# Nanobody replacements against a Vibrio winged helix domain-containing protein

The target was a winged helix domain-containing protein from an unclassified Vibrio, possibly a single domain of it.

Target sequence: DIVAPEPLWNAEEVCNHLASQGEIYKVSGLKALYHEVEANVAYINGEVIRVDENDSALLTSLCNEPVITSEQTVSPSGIALITDLVNKGYWFIEE

Starting nanobody (VHH): QVQLQESGGGLVQAGGSLRLSCAASGNPSRLALMGWYRQAPGKEREFVAAIIVNGNTNYADSVKGRFTISRDNAKNTVYLQMNSLKPEDTAVYYCASGVEYYWGQGTQVTVSS

Computed backbone of the complex, before any changes:
Amino acid sequence: DIVAPEPLWNAEEVCNHLASQGEIYKVSGLKALYHEVEANVAYINGEVIRVDENDSALLTSLCNEPVITSEQTVSPSGIALITDLVNKGYWFIEE
Amino acid sequence: QVQLQESGGGLVQAGGSLRLSCAASGNPSRLALMGWYRQAPGKEREFVAAIIVNGNTNYADSVKGRFTISRDNAKNTVYLQMNSLKPEDTAVYYCASGVEYYWGQGTQVTVSS
């Protein structure tokens, strides 16, 4: 099941987690499918996600990898996207 | 709770170099991600480069290979080394901390042909 965290994470907390070599995990069974033609578009749990070209590699990782680390993102917009996904319960941070 | 002060801007001829500095103070949890944006007259502010406290970096395509971001964690200072400058790099350059939550006052960079 998809369960939002309580309390919600803010973007600075997510950034600090990644900066300390933390990992962020995709919920088992969640569907994340990138667009075959547009590298900056994906469908995550049925929602259309569109990013700037700077974040296309992150989007590919979200779709293809079970774990996100700081190796896949170092941008404010990438952190904001990850924070949104964590707060929707699509990805999670172990405590 | 974060204060950012940019410096190092100026006028430079195309092909030249400048090094920008951003001295930061305040809440250390807000300083893990720092970066540079720029805004040319009549245009929207655009991302230039970012660096995390662990050293990982990211650059806009338009500056890759020419600009280098670095940081000195002991001084809470972030640098942008700008080489091979072009007239289209002319802009006010802003330092930012966090996820665009805190901004500096900006420093003008003008590249003449």

Nothing was measured in a lab: all structures were predicted, and each effect was judged from the computed interface.

## Trial 1: S29G

Binder S29 in CDR1 (numbered sequentially along the chain) made a backbone hydrogen bond to target N16. Relative to the starting design, which served as the baseline, S29G was predicted to be detrimental to binding.

The variant could not be placed reliably on the target and was dropped. Glycine can still make backbone hydrogen bonds, so the cost may have come from a more flexible loop.

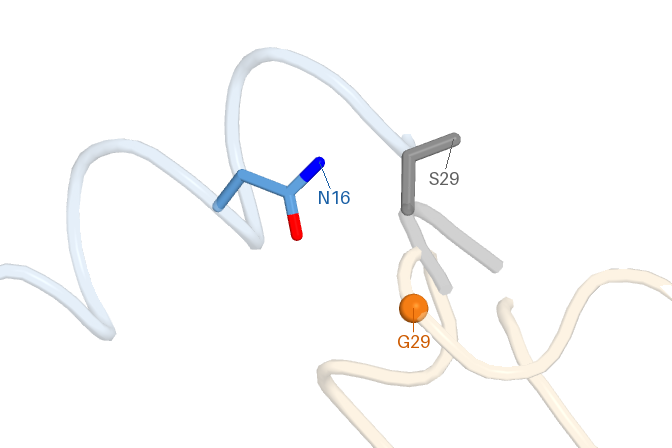
S29G overlaid on the baseline pose near target N16, with the old side chain in gray, the new residue in orange and target residues in blue. The close-ups each come from a single predicted structure, whose polar contacts are dashed; a bond that most other predictions lack is treated as absent in the text.

## Trial 2: L33N

Binder L33 in CDR1 rested against target C15 and P76. Once L33N was introduced, the modelled interaction weakened sharply.

No dependable pose emerged, and leucine stayed. Asparagine is shorter and polar, and probably made a poor partner for these two largely nonpolar residues.

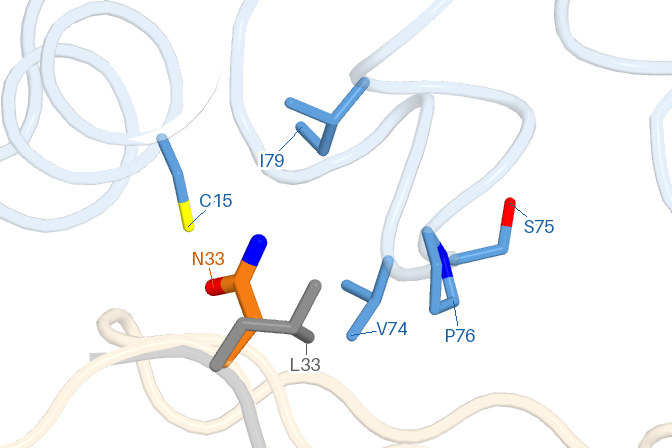
L33N overlaid on the baseline pose, with target C15, V74, S75, P76 and I79.

## Trial 3: L33V and T57I

Binder L33, the contact for target C15 and P76, was replaced along with CDR2 residue T57, which grazed target V74. Introducing the pair gave a large decline in predicted binding.

The binding geometry was uncertain, and neither replacement was kept. Valine is hydrophobic but may have lacked leucine's reach, although its effect could not be separated from that of T57I.

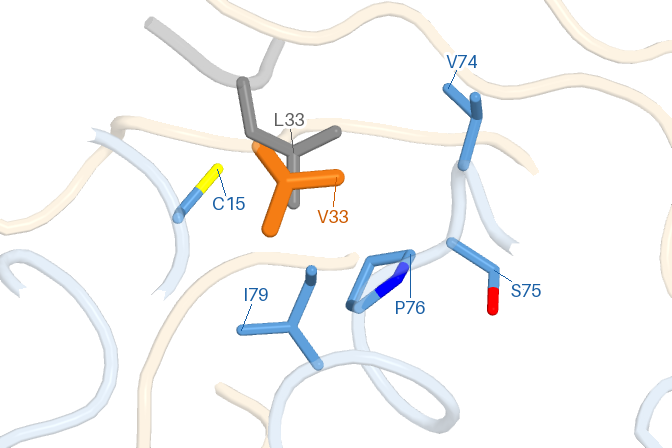
L33V with target C15, V74, S75, P76 and I79.

## Trial 4: V53I and Y59H

In the binder's CDR2, V53 brushed target A19 and Y59 brushed target N54. With V53I and Y59H, the binder was expected to bind about as tightly, so the baseline stood.

I53 remained marginal to target A19, H59 had no consistent contact, and binder F47 lost its packing against target P76. Both replaced positions seemed to lie at the rim, where side chains contributed little.

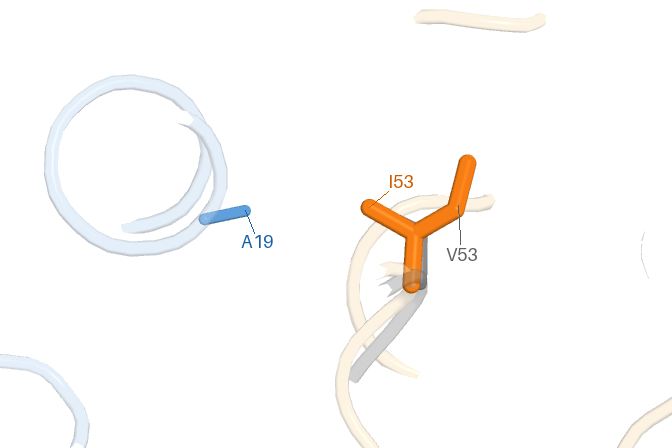
V53I beside target A19.

## Trial 5: G98N and V99F

In the binder's CDR3, G98 lightly touched target E12 and P76. V99 nestled against target A11, P76 and I79 and made a backbone hydrogen bond to E12. Against the baseline, G98N with V99F was predicted to leave a poorer binder.

The variant had no trustworthy pose and was set aside. Both replacements added bulk where the loop lay close to the target, so crowding from either was plausible.

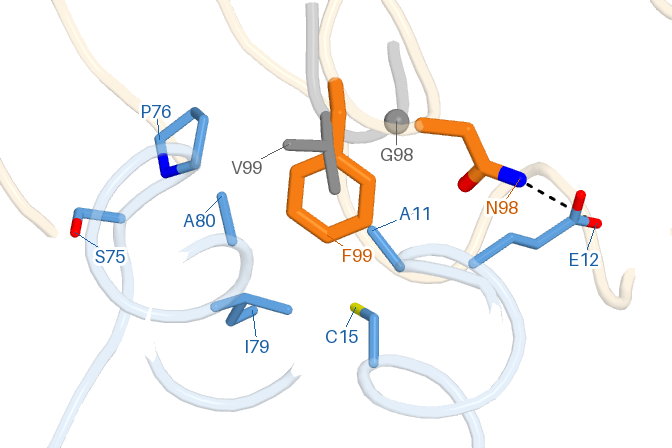
G98N and V99F with target residues including A11, E12, C15, P76 and I79.

## Trial 6: R30K and V53L

Binder R30 in CDR1 lay against target E12, while V53 only skimmed target A19. R30K with V53L was predicted to be roughly neutral for binding, and the baseline was retained.

K30 kept the positive charge and the E12 contact, and L53 stayed peripheral, as suited two conservative replacements. Binder L33 gained packing against target V74, and I52 against target L18 and S70. Meanwhile, binder F47 lost its packing against target P76, and N56 lost its hydrogen bond to the target S70 backbone. These shifts may have offset one another.

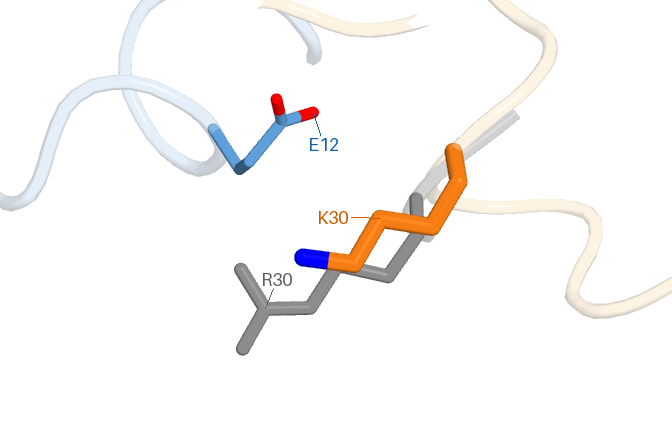
R30K beside target E12.

## Trial 7: A32P

Binder A32 in CDR1 made glancing contact with target C15, N16 and A19. Once A32P was introduced, the predicted interaction weakened.

The complex could not be modelled with confidence, and alanine was kept. Proline restricts the backbone and removes its amide hydrogen, which may have distorted the loop next to binder L33.

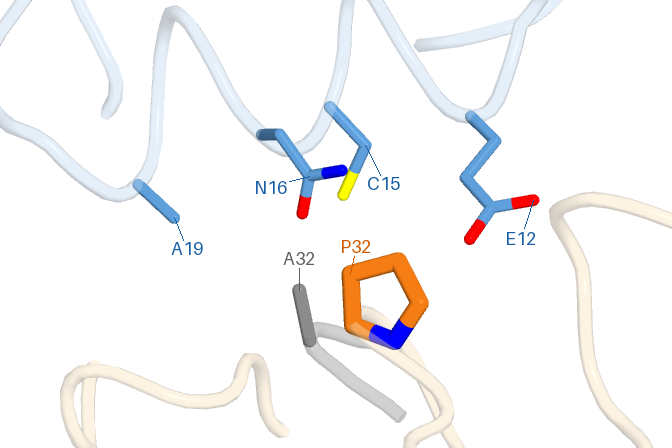
A32P with target E12, C15, N16 and A19.

## Trial 8: A32F

The same binder alanine, just within reach of target C15, N16 and A19, became phenylalanine. Introducing A32F brought a steep decline in computed binding.

No reliable pose was found, and the replacement was discarded. The position faced a target helix, and the gap probably had room for a methyl group but not an aromatic ring.

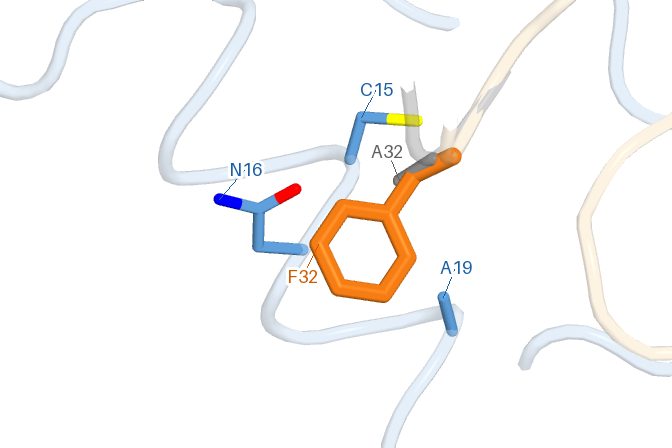
A32F with target C15, N16 and A19.

## Trial 9: L33T

This trial returned to binder L33 and its contact with target C15 and P76. With L33T, the binder was expected to bind far less tightly.

Its placement was unresolved, and the baseline held. Threonine, valine and asparagine differ in polarity, but all offer less nonpolar surface than leucine. This suggested that the patch needed both hydrophobicity and sufficient length.

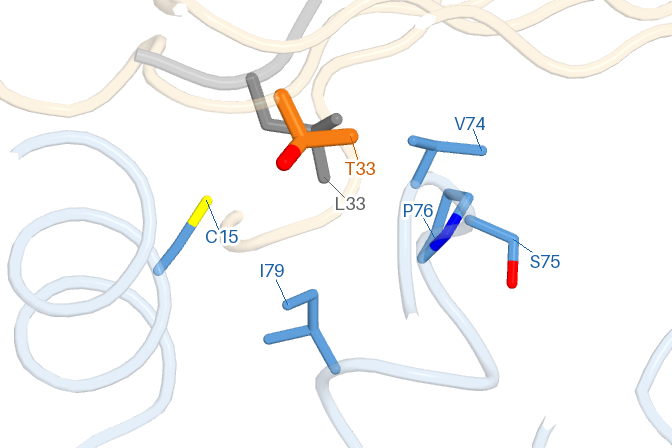
L33T with target C15, V74, S75, P76 and I79.

## Trial 10: Y59N

Binder Y59, in faint contact with target N54, was replaced on its own. Against the baseline, Y59N was predicted to leave binding essentially unchanged, and it was not carried forward.

N59 made no lasting target contact, while binder F47 gained packing against target S75. As in the histidine variant, the tyrosine side chain appeared dispensable for the interface.

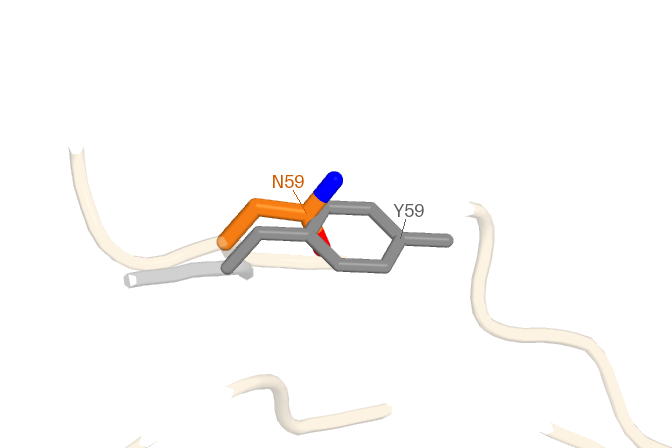
Y59N, with no target residue close enough to be drawn.

## Trial 11: S29N

Binder S29, with its backbone hydrogen bond to target N16, became asparagine. Relative to the baseline, S29N was computed to be about neutral for binding, so serine stayed.

N29 preserved the hydrogen bond. Together with the glycine result, this suggested that backbone conformation mattered more here than the particular small polar side chain.

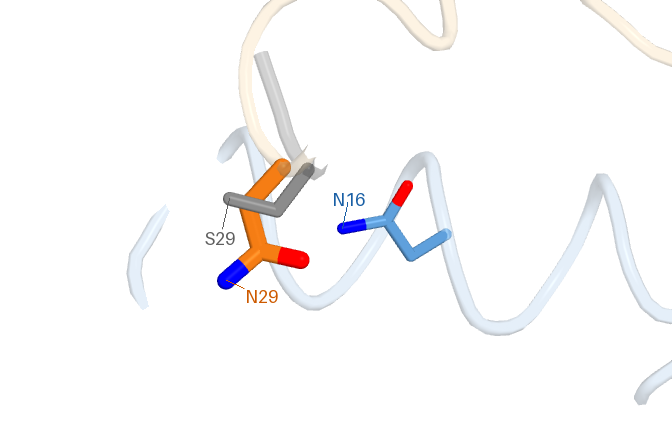
S29N beside target N16.

## Trial 12: A50L and E100M

Binder A50 in CDR2 grazed target V74 and P76, and E100 in CDR3 also grazed P76. Once A50L and E100M were introduced, the modelled interaction weakened greatly.

There was no credible pose to inspect, and both were dropped. Leucine may have overfilled the space beside target V74 and P76, but the loss of the glutamate could also have been responsible.

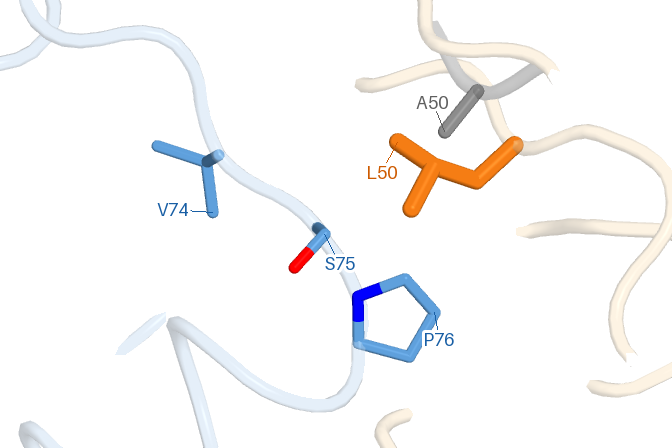
A50L with target V74, S75 and P76.

## Trial 13: G98D

Binder G98 sat at the edge of contact with target E12 and P76. Introducing G98D produced a large drop in predicted binding.

The pose was uncertain, and glycine remained. Both variants with a side chain here fared worse, consistent with tight space or a backbone shape that favored glycine. Aspartate may also have been repelled by target E12.

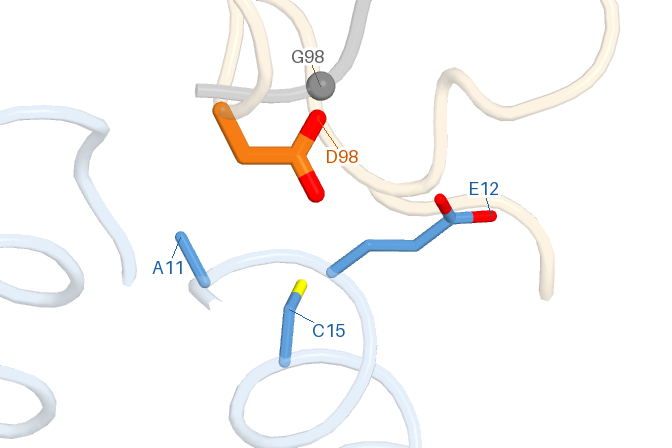
G98D with target A11, E12 and C15.

## Trial 14: N58Q

Binder N58 in CDR2 leaned against target V74. With N58Q, the binder was expected to bind much more tightly, and this variant became the baseline.

Q58 hydrogen-bonded to the backbone of target N54, V74 and S75 and packed against S75. Glutamine carries the same amide as asparagine on a chain one methylene longer. That reach probably let it engage target loops, whose backbone groups are often free to pair with a partner.

Elsewhere, binder L33, F47 and I52 gained packing against target V74, S75 and L18, respectively. Binder N56 lost its hydrogen bond to the target S70 backbone.

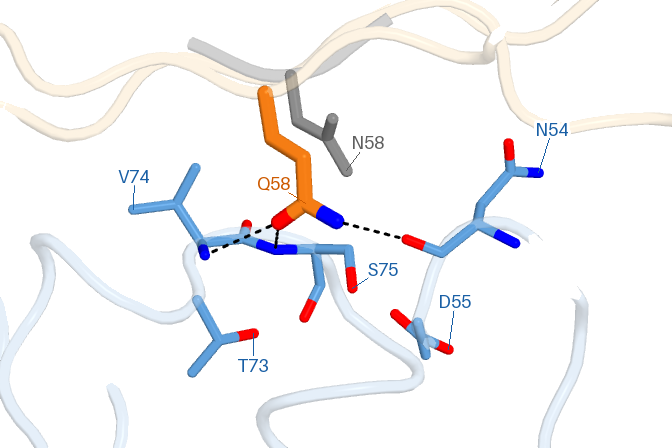
N58Q with target N54, D55, T73, V74 and S75.

## Trial 15: R30E and I52L

In the baseline carrying N58Q, binder R30 lay against target E12, and I52 contacted target L18, A19 and V74. R30E with I52L was predicted to make a better binder, and both joined the baseline.

E30 had no steady contact, and L52 kept target A19 and V74 but not L18. Binder F47 gained packing against target N54, N56 recovered its bond to the target S70 backbone, and A50 lost packing against target V74.

The contacts did not clearly explain the gain, especially as E30 put a negative charge near target E12. Leucine's different branching may have let CDR2 settle better, but neither replacement was tested alone.

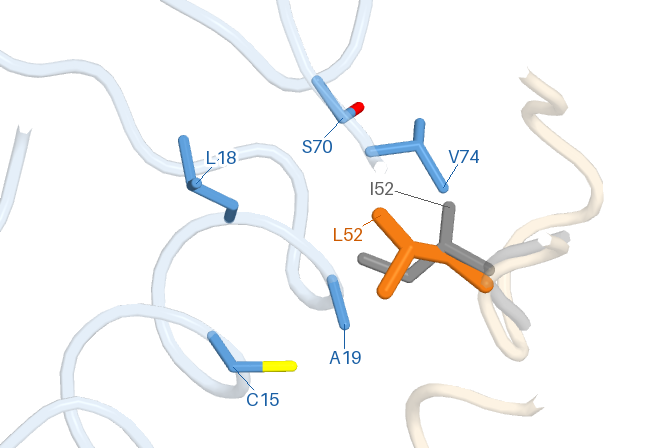
I52L with target C15, L18, A19, S70 and V74.

## Trial 16: Y59N

Binder Y59 still only brushed target N54 in the baseline carrying R30E, I52L and N58Q. In this setting, Y59N was predicted to be about neutral for binding and was not adopted.

N59 touched target N54 just as lightly. Even next to the well-connected Q58, this side chain seemed to matter little.

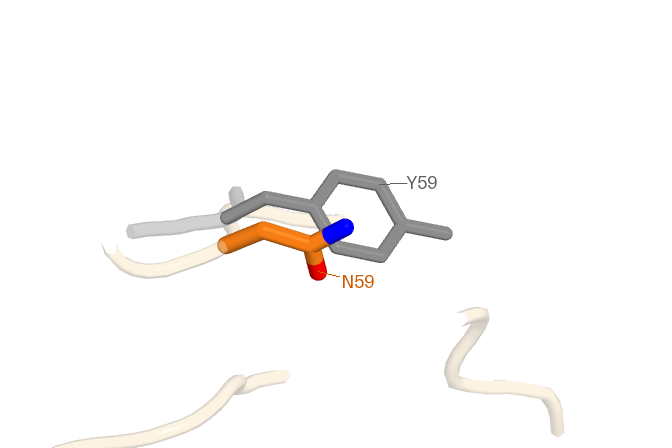
Y59N, with no target residue near enough to be shown.

## Trial 17: Y101K

Binder Y101 in CDR3 had no consistent contact with the target. Once Y101K was introduced, the predicted interaction strengthened, and the replacement was kept.

K101 packed against target E12. A long, flexible, positively charged side chain probably suited this acidic spot on the helix, although the modelled contact was packing rather than a defined salt bridge.

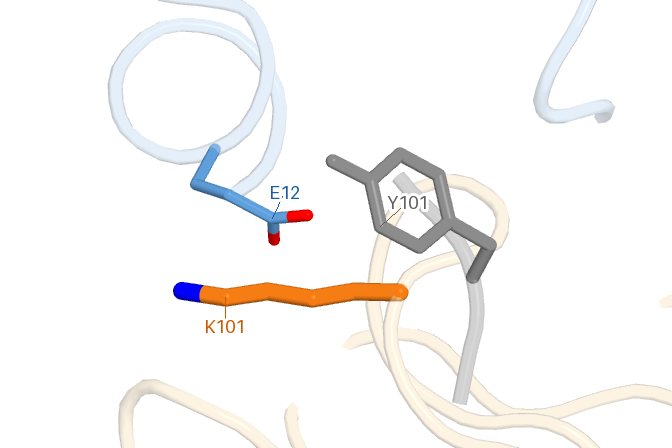
Y101K beside target E12.

## The design with R30E, I52L, N58Q and Y101K

The best design carried these four replacements. It had a confidently modelled interface and was predicted to bind far better than the starting nanobody.

Final sequence: QVQLQESGGGLVQAGGSLRLSCAASGNPSELALMGWYRQAPGKEREFVAAILVNGNTQYADSVKGRFTISRDNAKNTVYLQMNSLKPEDTAVYYCASGVEKYWGQGTQVTVSS

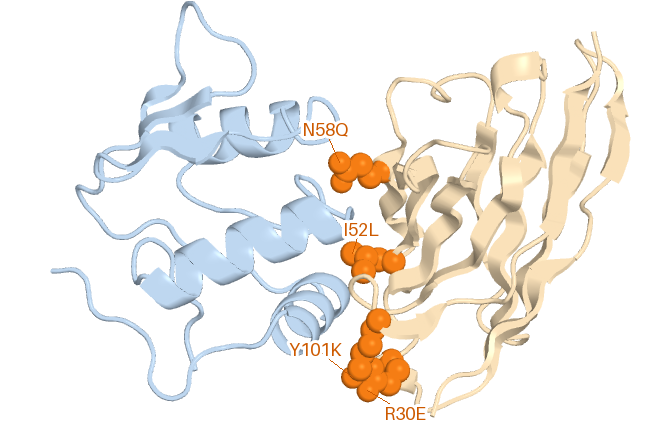
The whole final complex, with the target in pale blue, the binder in pale orange and the side chains from R30E, I52L, N58Q and Y101K as orange spheres.

## What the predictions favored

The predictions favored a closely fitted nonpolar center over target C15, A19, V74 and P76, supplied by binder L33, F47, L52 and V99. The evidence was strongest for leucine at 33, where every variant with a smaller residue fared far worse. Position 52 accepted isoleucine or leucine, V99 was changed only in a pair, and F47 was never varied.

Around that center, they favored polar side chains long enough to reach their partners: glutamine at binder 58 for the backbone of target N54, V74 and S75, and lysine at 101 for target E12. Binder N54 and N56, also never varied, hydrogen-bonded to target S70, while binder S29 and V99 made backbone hydrogen bonds to target N16 and E12, respectively. Binder positions 53 and 59 tolerated the replacements tried, and position 30 did not need a positive charge, at least alongside I52L.

In the binder, the predictions argued against glycine at 29, proline or a bulky ring at 32, short or polar residues at 33, and aspartate in place of G98. G98N with V99F and A50L with E100M were disfavored as pairs, so keeping positions 50 and 98 small was the safer choice.